A glycine sits partway along one helix of the target, a dihydroneopterin aldolase/epimerase domain-containing protein from Helicobacter. Around it lie alanines, two acidic side chains and a loop tyrosine. A 67-residue minibinder rests two helices against this site.

Target sequence: MPQSYEIVLENLSTQVIIGTLPSERERAQRVRIEAYICYERDGEAFLDYAQVRESIITHLQQARYYLLEEACDGVVAMLCARFPLITKLTLTLKKPDIFQDCCVGIRKSYP

Starting binder sequence: SPSPSERRVFEGLVRYMREATEEGSVSALRAFYRAVAVTFAEFPEEAREARRLFERLLPELLERLAQ

Predicted complex (target, then binder):
Amino acid sequence: MPQSYEIVLENLSTQVIIGTLPSERERAQRVRIEAYICYERDGEAFLDYAQVRESIITHLQQARYYLLEEACDGVVAMLCARFPLITKLTLTLKKPDIFQDCCVGIRKSYP
Amino acid sequence: SPSPSERRVFEGLVRYMREATEEGSVSALRAFYRAVAVTFAEFPEEAREARRLFERLLPELLERLAQ
């Protein structure tokens, strides 16, 4: 009997190249990551949250996206392809350090 | 060369590129191509295949959007 679960990743941070400004292309900045990932467990198969976490970090560090929207699209696509147990996910990427008075970000839900 | 499971990941990401083109999204197509290119950076055959597809799909999409 399949069981449904949700991985909760909150307060994940890493340094990445992201953005369109010249300074952003040359210097990594902190990105805050939140992910809520639904999956169904089929027998012994499970979704390993440590692998999901590492995949997100590695991908963002390597991809050097320009727009947060593109980063959301790319990470969601990569996760869904790598982890076929995923049935639904919501990803939020934030740039906490670009404004002193707010934290901006982009959220994408799949499907 | 990629394992069978890695090849399945590649095919999934390529399918996302085609779907983004069909749905008319340049930003999604560009993001999915970047995802493939990054994920398969160490697999030259797969990287080349994805690049050729992107180079075909992007002009097709831009032409359609210009209507």

The structures and all verdicts on binding here come from computation, not experiment. Each step mutates the running best, initially the starting design, and is compared with it. Mutations are always in the binder, and target residues are labelled as such.

## Step 1: L13->F

L13, in the binder's first helix, rests against target A77 and A81. With phenylalanine there, the design is a poorer predicted binder, so leucine stays. The variant has no reliable pose to inspect, but a rigid ring may fit these two small side chains less well than leucine does.

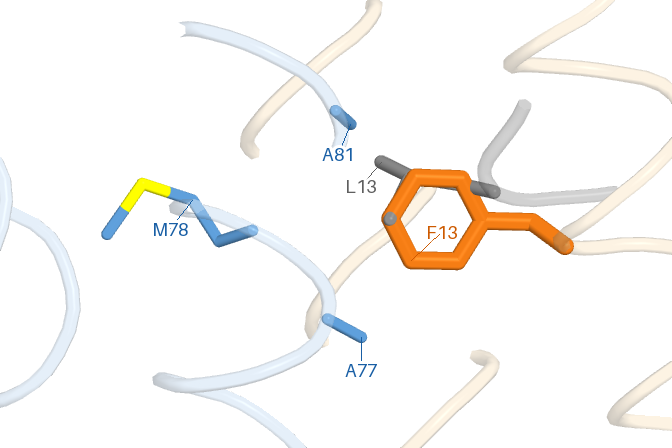
L13->F beside target A77, M78 and A81, with the old side chain gray, the new one orange and target residues blue. Here and below, any dashes link polar atoms that lie close in one sampled model; the text goes by what most predictions agree on, which may be fewer bonds.

## Step 2: A35->L

A35, in the second helix, lies against the site's glycine, target G74. The leucine variant scores far below the running best and is dropped. Its placement is uncertain. Glycine has no side chain and lets a neighbouring helix come very close, which probably leaves too little room for leucine.

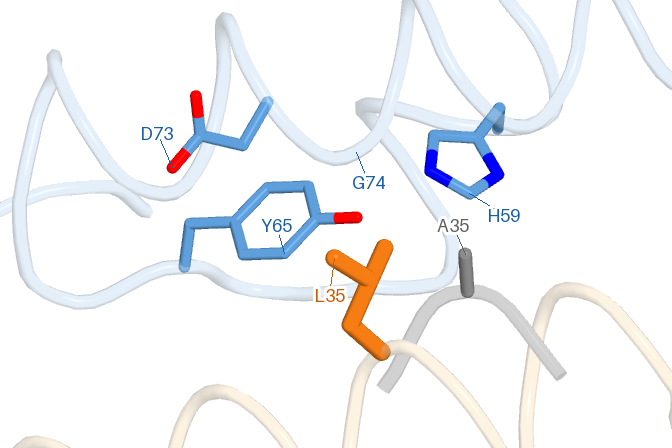
A35->L with target H59, Y65, D73 and G74.

## Step 3: A35->I

The same alanine facing target G74 now becomes isoleucine. The modelled interface deteriorates sharply, and A35 stays. Again no dependable pose emerges. Isoleucine has leucine's volume but branches nearer the backbone, so rearranging the bulk apparently does not relieve the crowding.

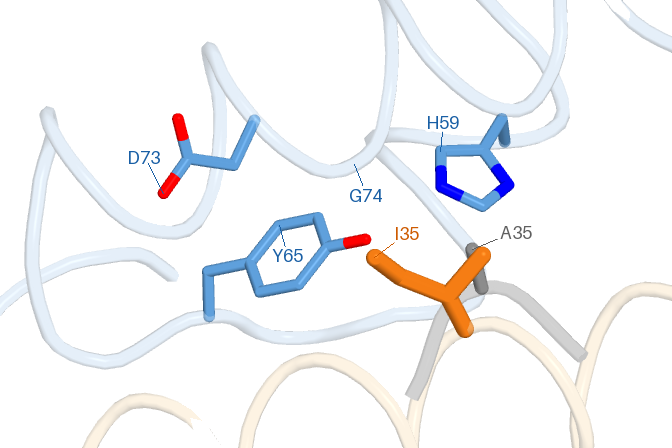
A35->I with target H59, Y65, D73 and G74.

## Step 4: F32->H/R34->L

In the second helix, F32 covers target D73 and A77, while R34 lies along target A63 and the loop residue Y65. The double mutant underperforms badly in silico and is set aside. It cannot be placed with confidence. Histidine offers a smaller, more polar ring and leucine lacks arginine's reach and charge, but this step cannot separate their effects.

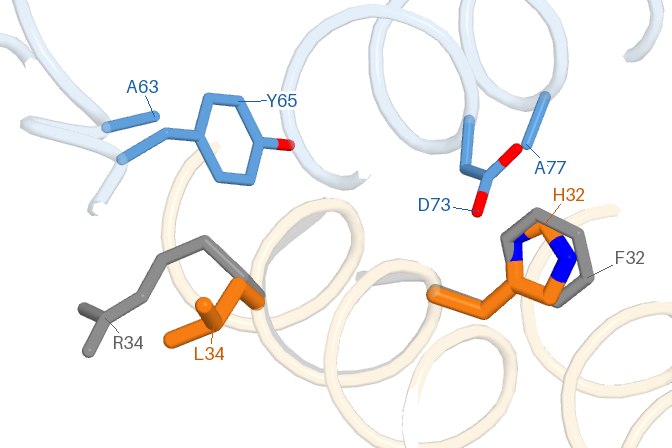
F32->H/R34->L with target A63, Y65, D73 and A77.

## Step 5: G12->A

G12, in the first helix, makes no consistent contact with the target. The alanine variant outperforms the starting design in silico and becomes the running best. Its new methyl group meets target A81. Alanine also favors helix formation more than glycine, so the gain may combine extra packing with a steadier helix.

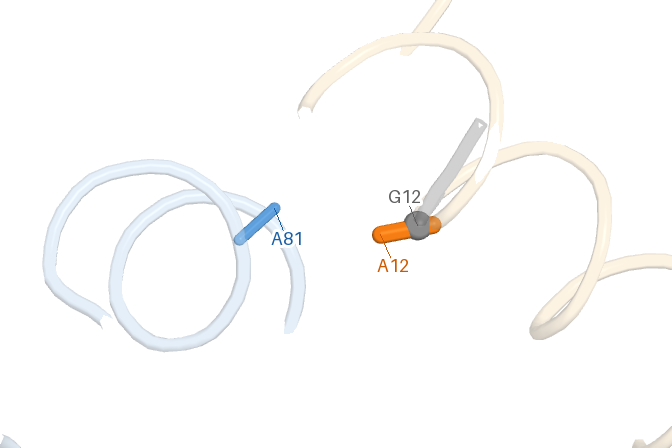
G12->A next to target A81.

## Step 6: L13->G

L13, which spans target A77 and A81, now loses its side chain. The result is a much poorer predicted binder, and leucine is kept. No convincing pose remains. Glycine probably leaves a gap and loosens the helix; together with step 1, this suggests a preference for a medium-sized hydrophobic residue.

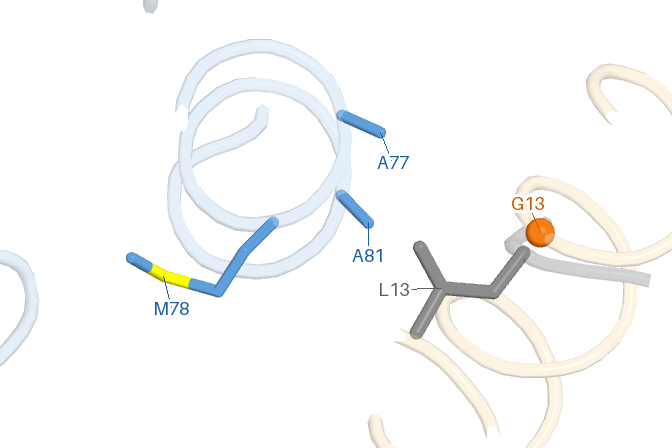
L13->G with target A77, M78 and A81.

## Step 7: A35->V

Valine is a smaller enlargement of A35, the partner of target G74, than leucine or isoleucine. It scores far below the running best and is discarded. The binder again has no well-defined position. Even two extra carbons seem to be too many where the helices approach so closely.

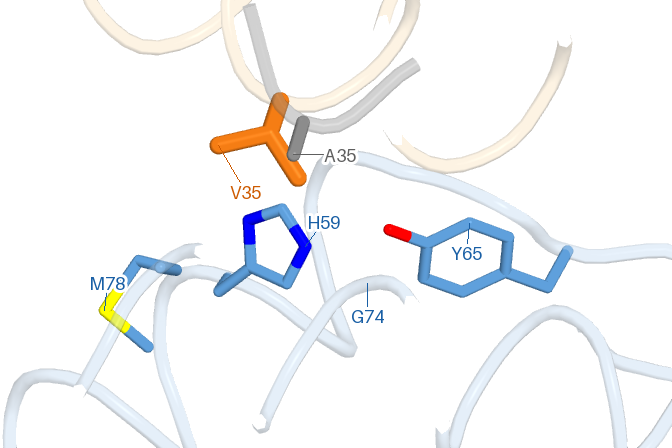
A35->V with target H59, Y65, G74 and M78.

## Step 8: R34->L

In the running best, R34 lies against target A63 and Y65 and hydrogen bonds to the backbone of that alanine. With leucine in its place, the modelled interface deteriorates severely, so arginine stays. The pose is unreliable, but leucine's side chain cannot hydrogen bond, a plausible cause. This mutation could account for step 4 by itself, leaving the effect of H32 unknown.

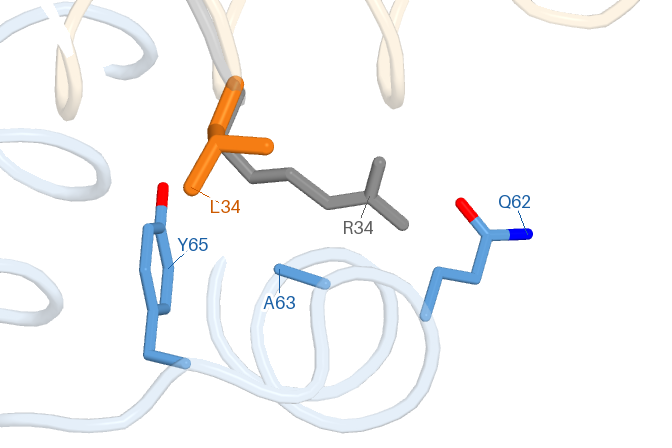
R34->L with target Q62, A63 and Y65.

## Step 9: A12->G/A28->V

A12 touches target A81, and A28, in the second helix, only grazes target D73. Together the mutations underperform heavily in silico, and neither is kept. G12 loses the steady contact, while V28 still just brushes the aspartate. Undoing step 5 probably explains part of the drop, but valine is never tested alone and may add a cost of its own.

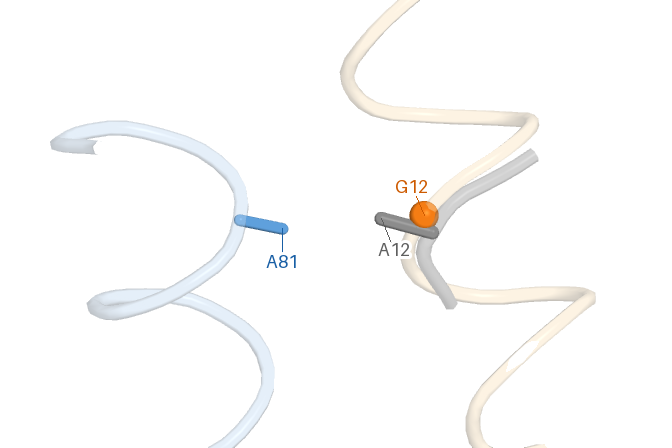
The A12->G mutation next to target A81.

## Step 10: R30->E

R30, in the second helix, forms a salt bridge with target E70 in the starting design but has no steady target contact in the running best. Reversing its charge gives a far poorer predicted binder, and arginine remains. No trustworthy pose is found. A glutamate here may be repelled by target E70, since charges interact even without touching.

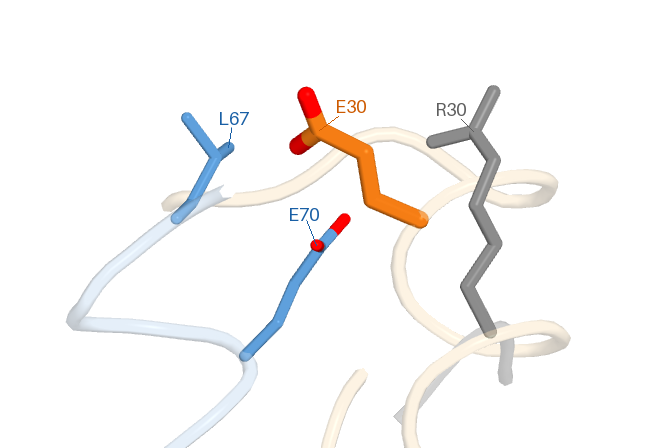
R30->E, laid onto the earlier design's pose, with target L67 and E70.

## Step 11: R8->F/V38->E

R8, in the first helix, hydrogen bonds to the backbone of target A81 and leans on target P84. V38, in the second, nestles against target H59, Q62 and A63. The pair of mutations scores far below the running best and is not carried forward. The binder's placement is unresolved. Phenylalanine removes a hydrogen bond donor and glutamate puts charge into a packed spot; either or both could be responsible.

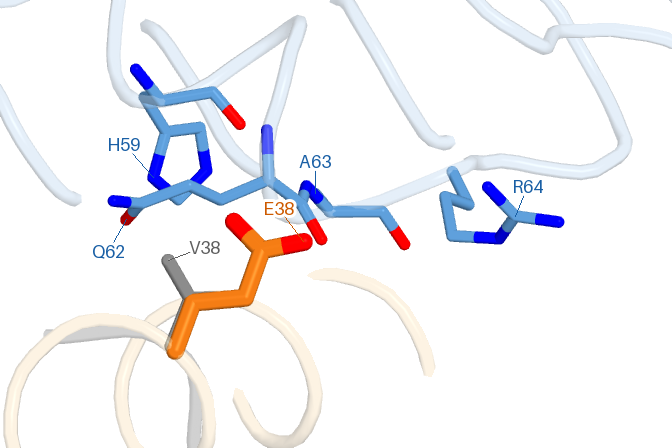
V38->E, laid onto the earlier design's pose, with target H59, Q62, A63 and R64.

## Step 12: R30->Q

R30, still without a steady target contact, now becomes neutral glutamine. The design underperforms by a wide margin in silico, so R30 stays. Q30 makes no lasting contact either, and neighbouring A31 loses its contact with target D73. Repulsion alone cannot explain both substitutions at this position. Each removes a positive charge near an acidic patch, which may be their shared cost.

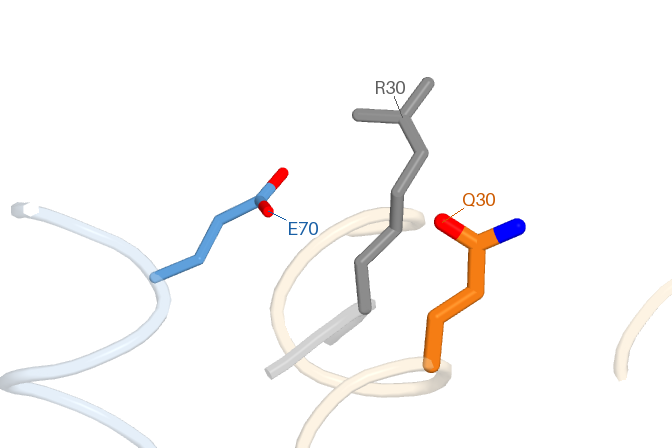
R30->Q near target E70.

## Step 13: R8->W

This time R8 changes alone, from its place against target P84 and the backbone of target A81. The modelled interface deteriorates greatly with tryptophan, and arginine is retained. There is no firm pose. As with phenylalanine in step 11, a rigid aromatic group probably cannot reproduce the hydrogen bond made by a long, flexible arginine.

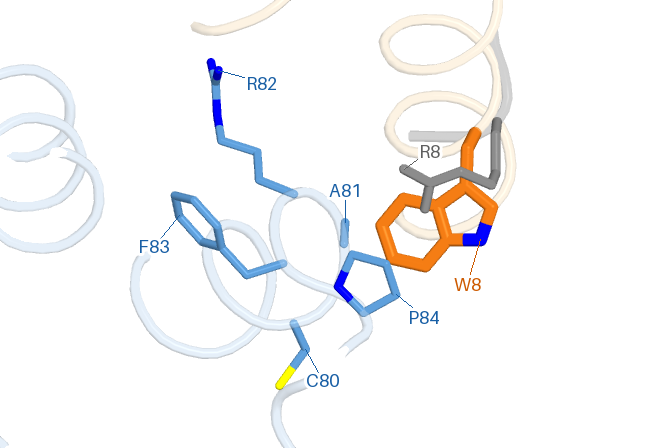
R8->W, laid onto the earlier design's pose, with target C80, A81, R82, F83 and P84.

## Step 14: F32->Y

F32 lies over target D73 and A77, and tyrosine adds a hydroxyl to its ring. The modelled interface improves, and this variant becomes the running best. Y32 touches the same two residues, so the contacts do not explain the gain. A ring with a polar tip may simply suit a surface that is part acidic and part nonpolar.

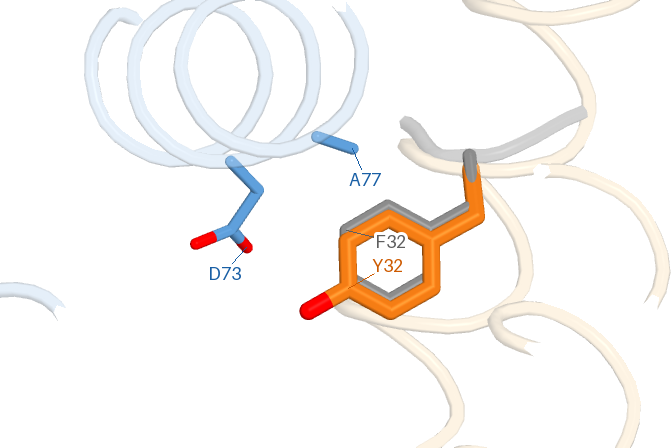
F32->Y with target D73 and A77.

## Step 15: A12->F

A12 meets target A81 with a single methyl group. Replacing it with phenylalanine yields a poorer predicted binder, and alanine is kept. F12 touches both target A81 and C80, but A31, on the other binder helix, loses target D73. The ring may gain its local contact by shifting the whole binder, which would explain why alanine fares better than both glycine and phenylalanine.

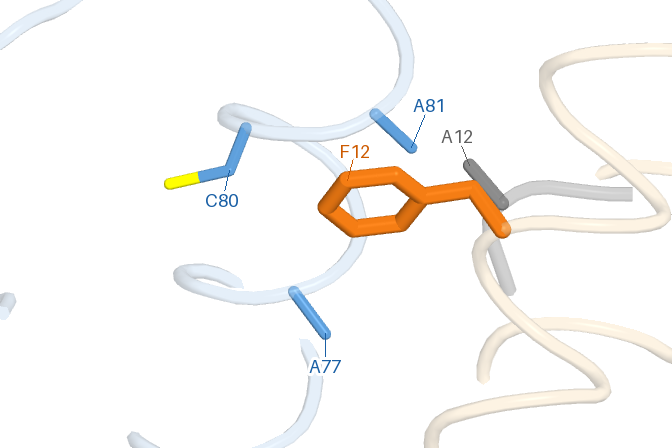
A12->F with target A77, C80 and A81.

## Step 16: A28->Y

A28 makes only glancing contact with target D73. With tyrosine here, the design scores far below the running best, so alanine stays. No clear binding pose emerges. A residue that hardly touches the target need not have spare room around it, and the ring may crowd the target or the binder's own helices.

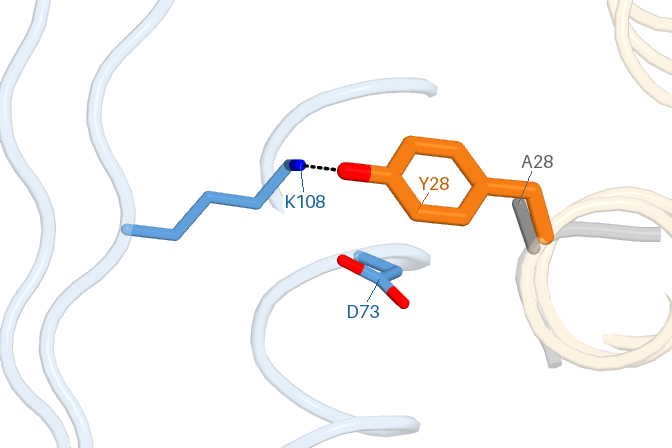
A28->Y with target D73 and K108.

## Step 17: Y16->I/A28->Y

Y16, in the first helix, rests on target A77; it changes together with A28, at the edge of target D73. This combination underperforms severely in silico and is dropped. Its pose is also uncertain. Because A28->Y alone causes a large loss, the step says little about isoleucine at position 16.

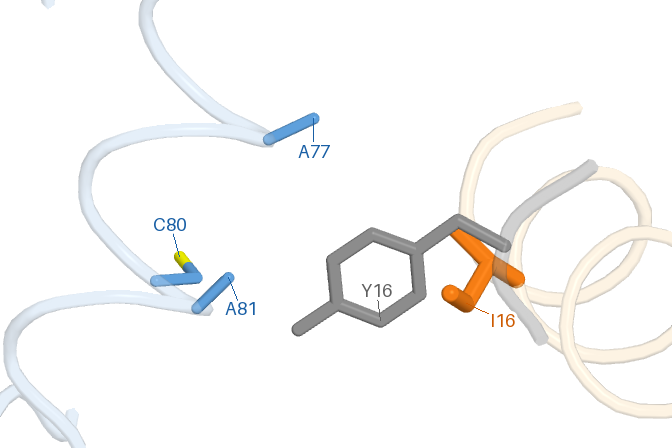
Y16->I, laid onto the earlier design's pose, with target A77, C80 and A81.

## Step 18: S27->G/V36->A

Both residues belong to the second helix, where S27 just brushes target D73 and V36 has no regular target contact. The double mutant is a better predicted binder and takes over as the running best. G27 still only grazes the aspartate and A36 gains no steady partner, so the contacts offer no explanation. Smaller side chains might let the helices settle differently, but neither mutation can be credited individually.

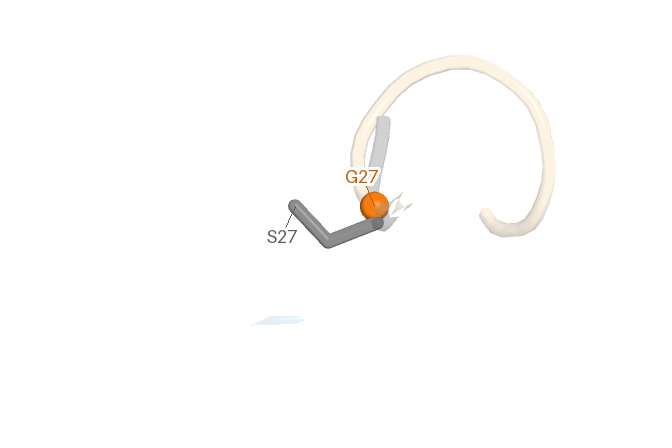
S27->G, with no target residue close enough to be drawn.

## Step 19: V9->A/A31->L

V9, in the first helix, sits against target A81 and R82, and A31, in the second, against target E70 and D73. The modelled interface deteriorates drastically, and both original residues stay. The variant lacks a credible pose. Shrinking V9 may remove useful packing, and enlarging A31 may force the helices apart, but the two effects are not separated.

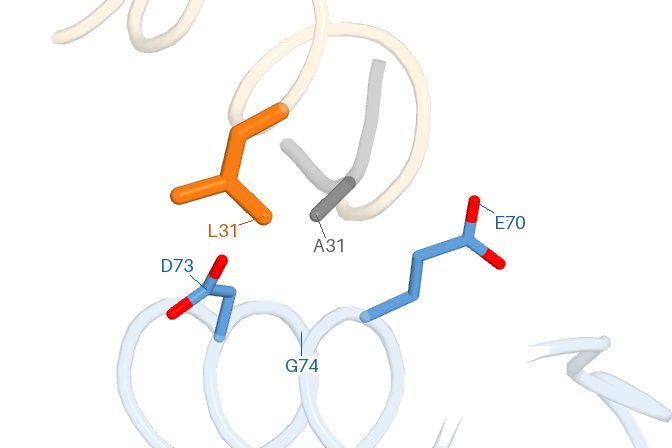
A31->L with target E70, D73 and G74.

## The final design

The overall best is the design from step 18, carrying G12->A/S27->G/F32->Y/V36->A. It is a far better predicted binder than the starting design, and its interface is modelled with confidence.

Final binder sequence: SPSPSERRVFEALVRYMREATEEGSVGALRAYYRAAAVTFAEFPEEAREARRLFERLLPELLERLAQ

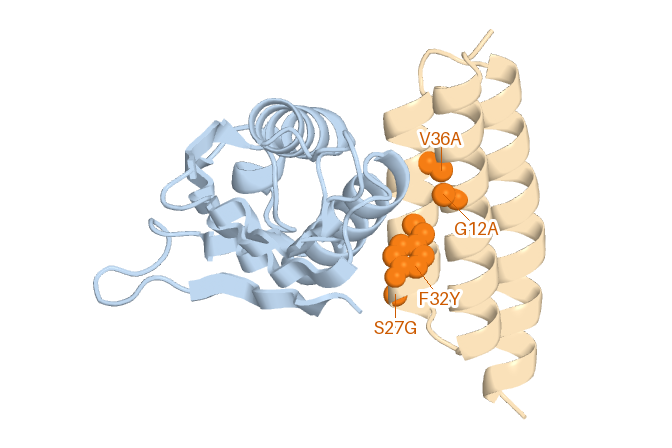
The final complex, with the target pale blue, the binder pale orange and the side chains that differ from the start shown as orange spheres.

## What this target wants

The predictions favor a close fit along the target helix bearing G74, A77 and A81. On the binder's first helix, V9, A12, L13 and Y16 cover target A77, C80, A81 and R82. Alanine is preferred at position 12 and leucine at 13, with glycine and phenylalanine faring worse at both.

On the second helix, the clearest preference is for alanine at position 35, opposite target G74. Tyrosine is favored over phenylalanine at 32, against target D73 and A77. A31 meets target E70 and D73, and V38 meets target H59, Q62 and A63, though these two, like V9 and Y16, are never mutated alone. G27 and A36 are supported only as a pair.

The models also favor three binder arginines: R34 for the backbone of target A63 and the adjacent Y65, R8 near the backbone of target A81, and R30 near the acidic patch. Only R34 is a steady contact in the final model, yet replacing any of them brings a large predicted loss. The changes to avoid are removing these arginines, enlarging A35, and adding a bulky ring at position 12, 13 or 28.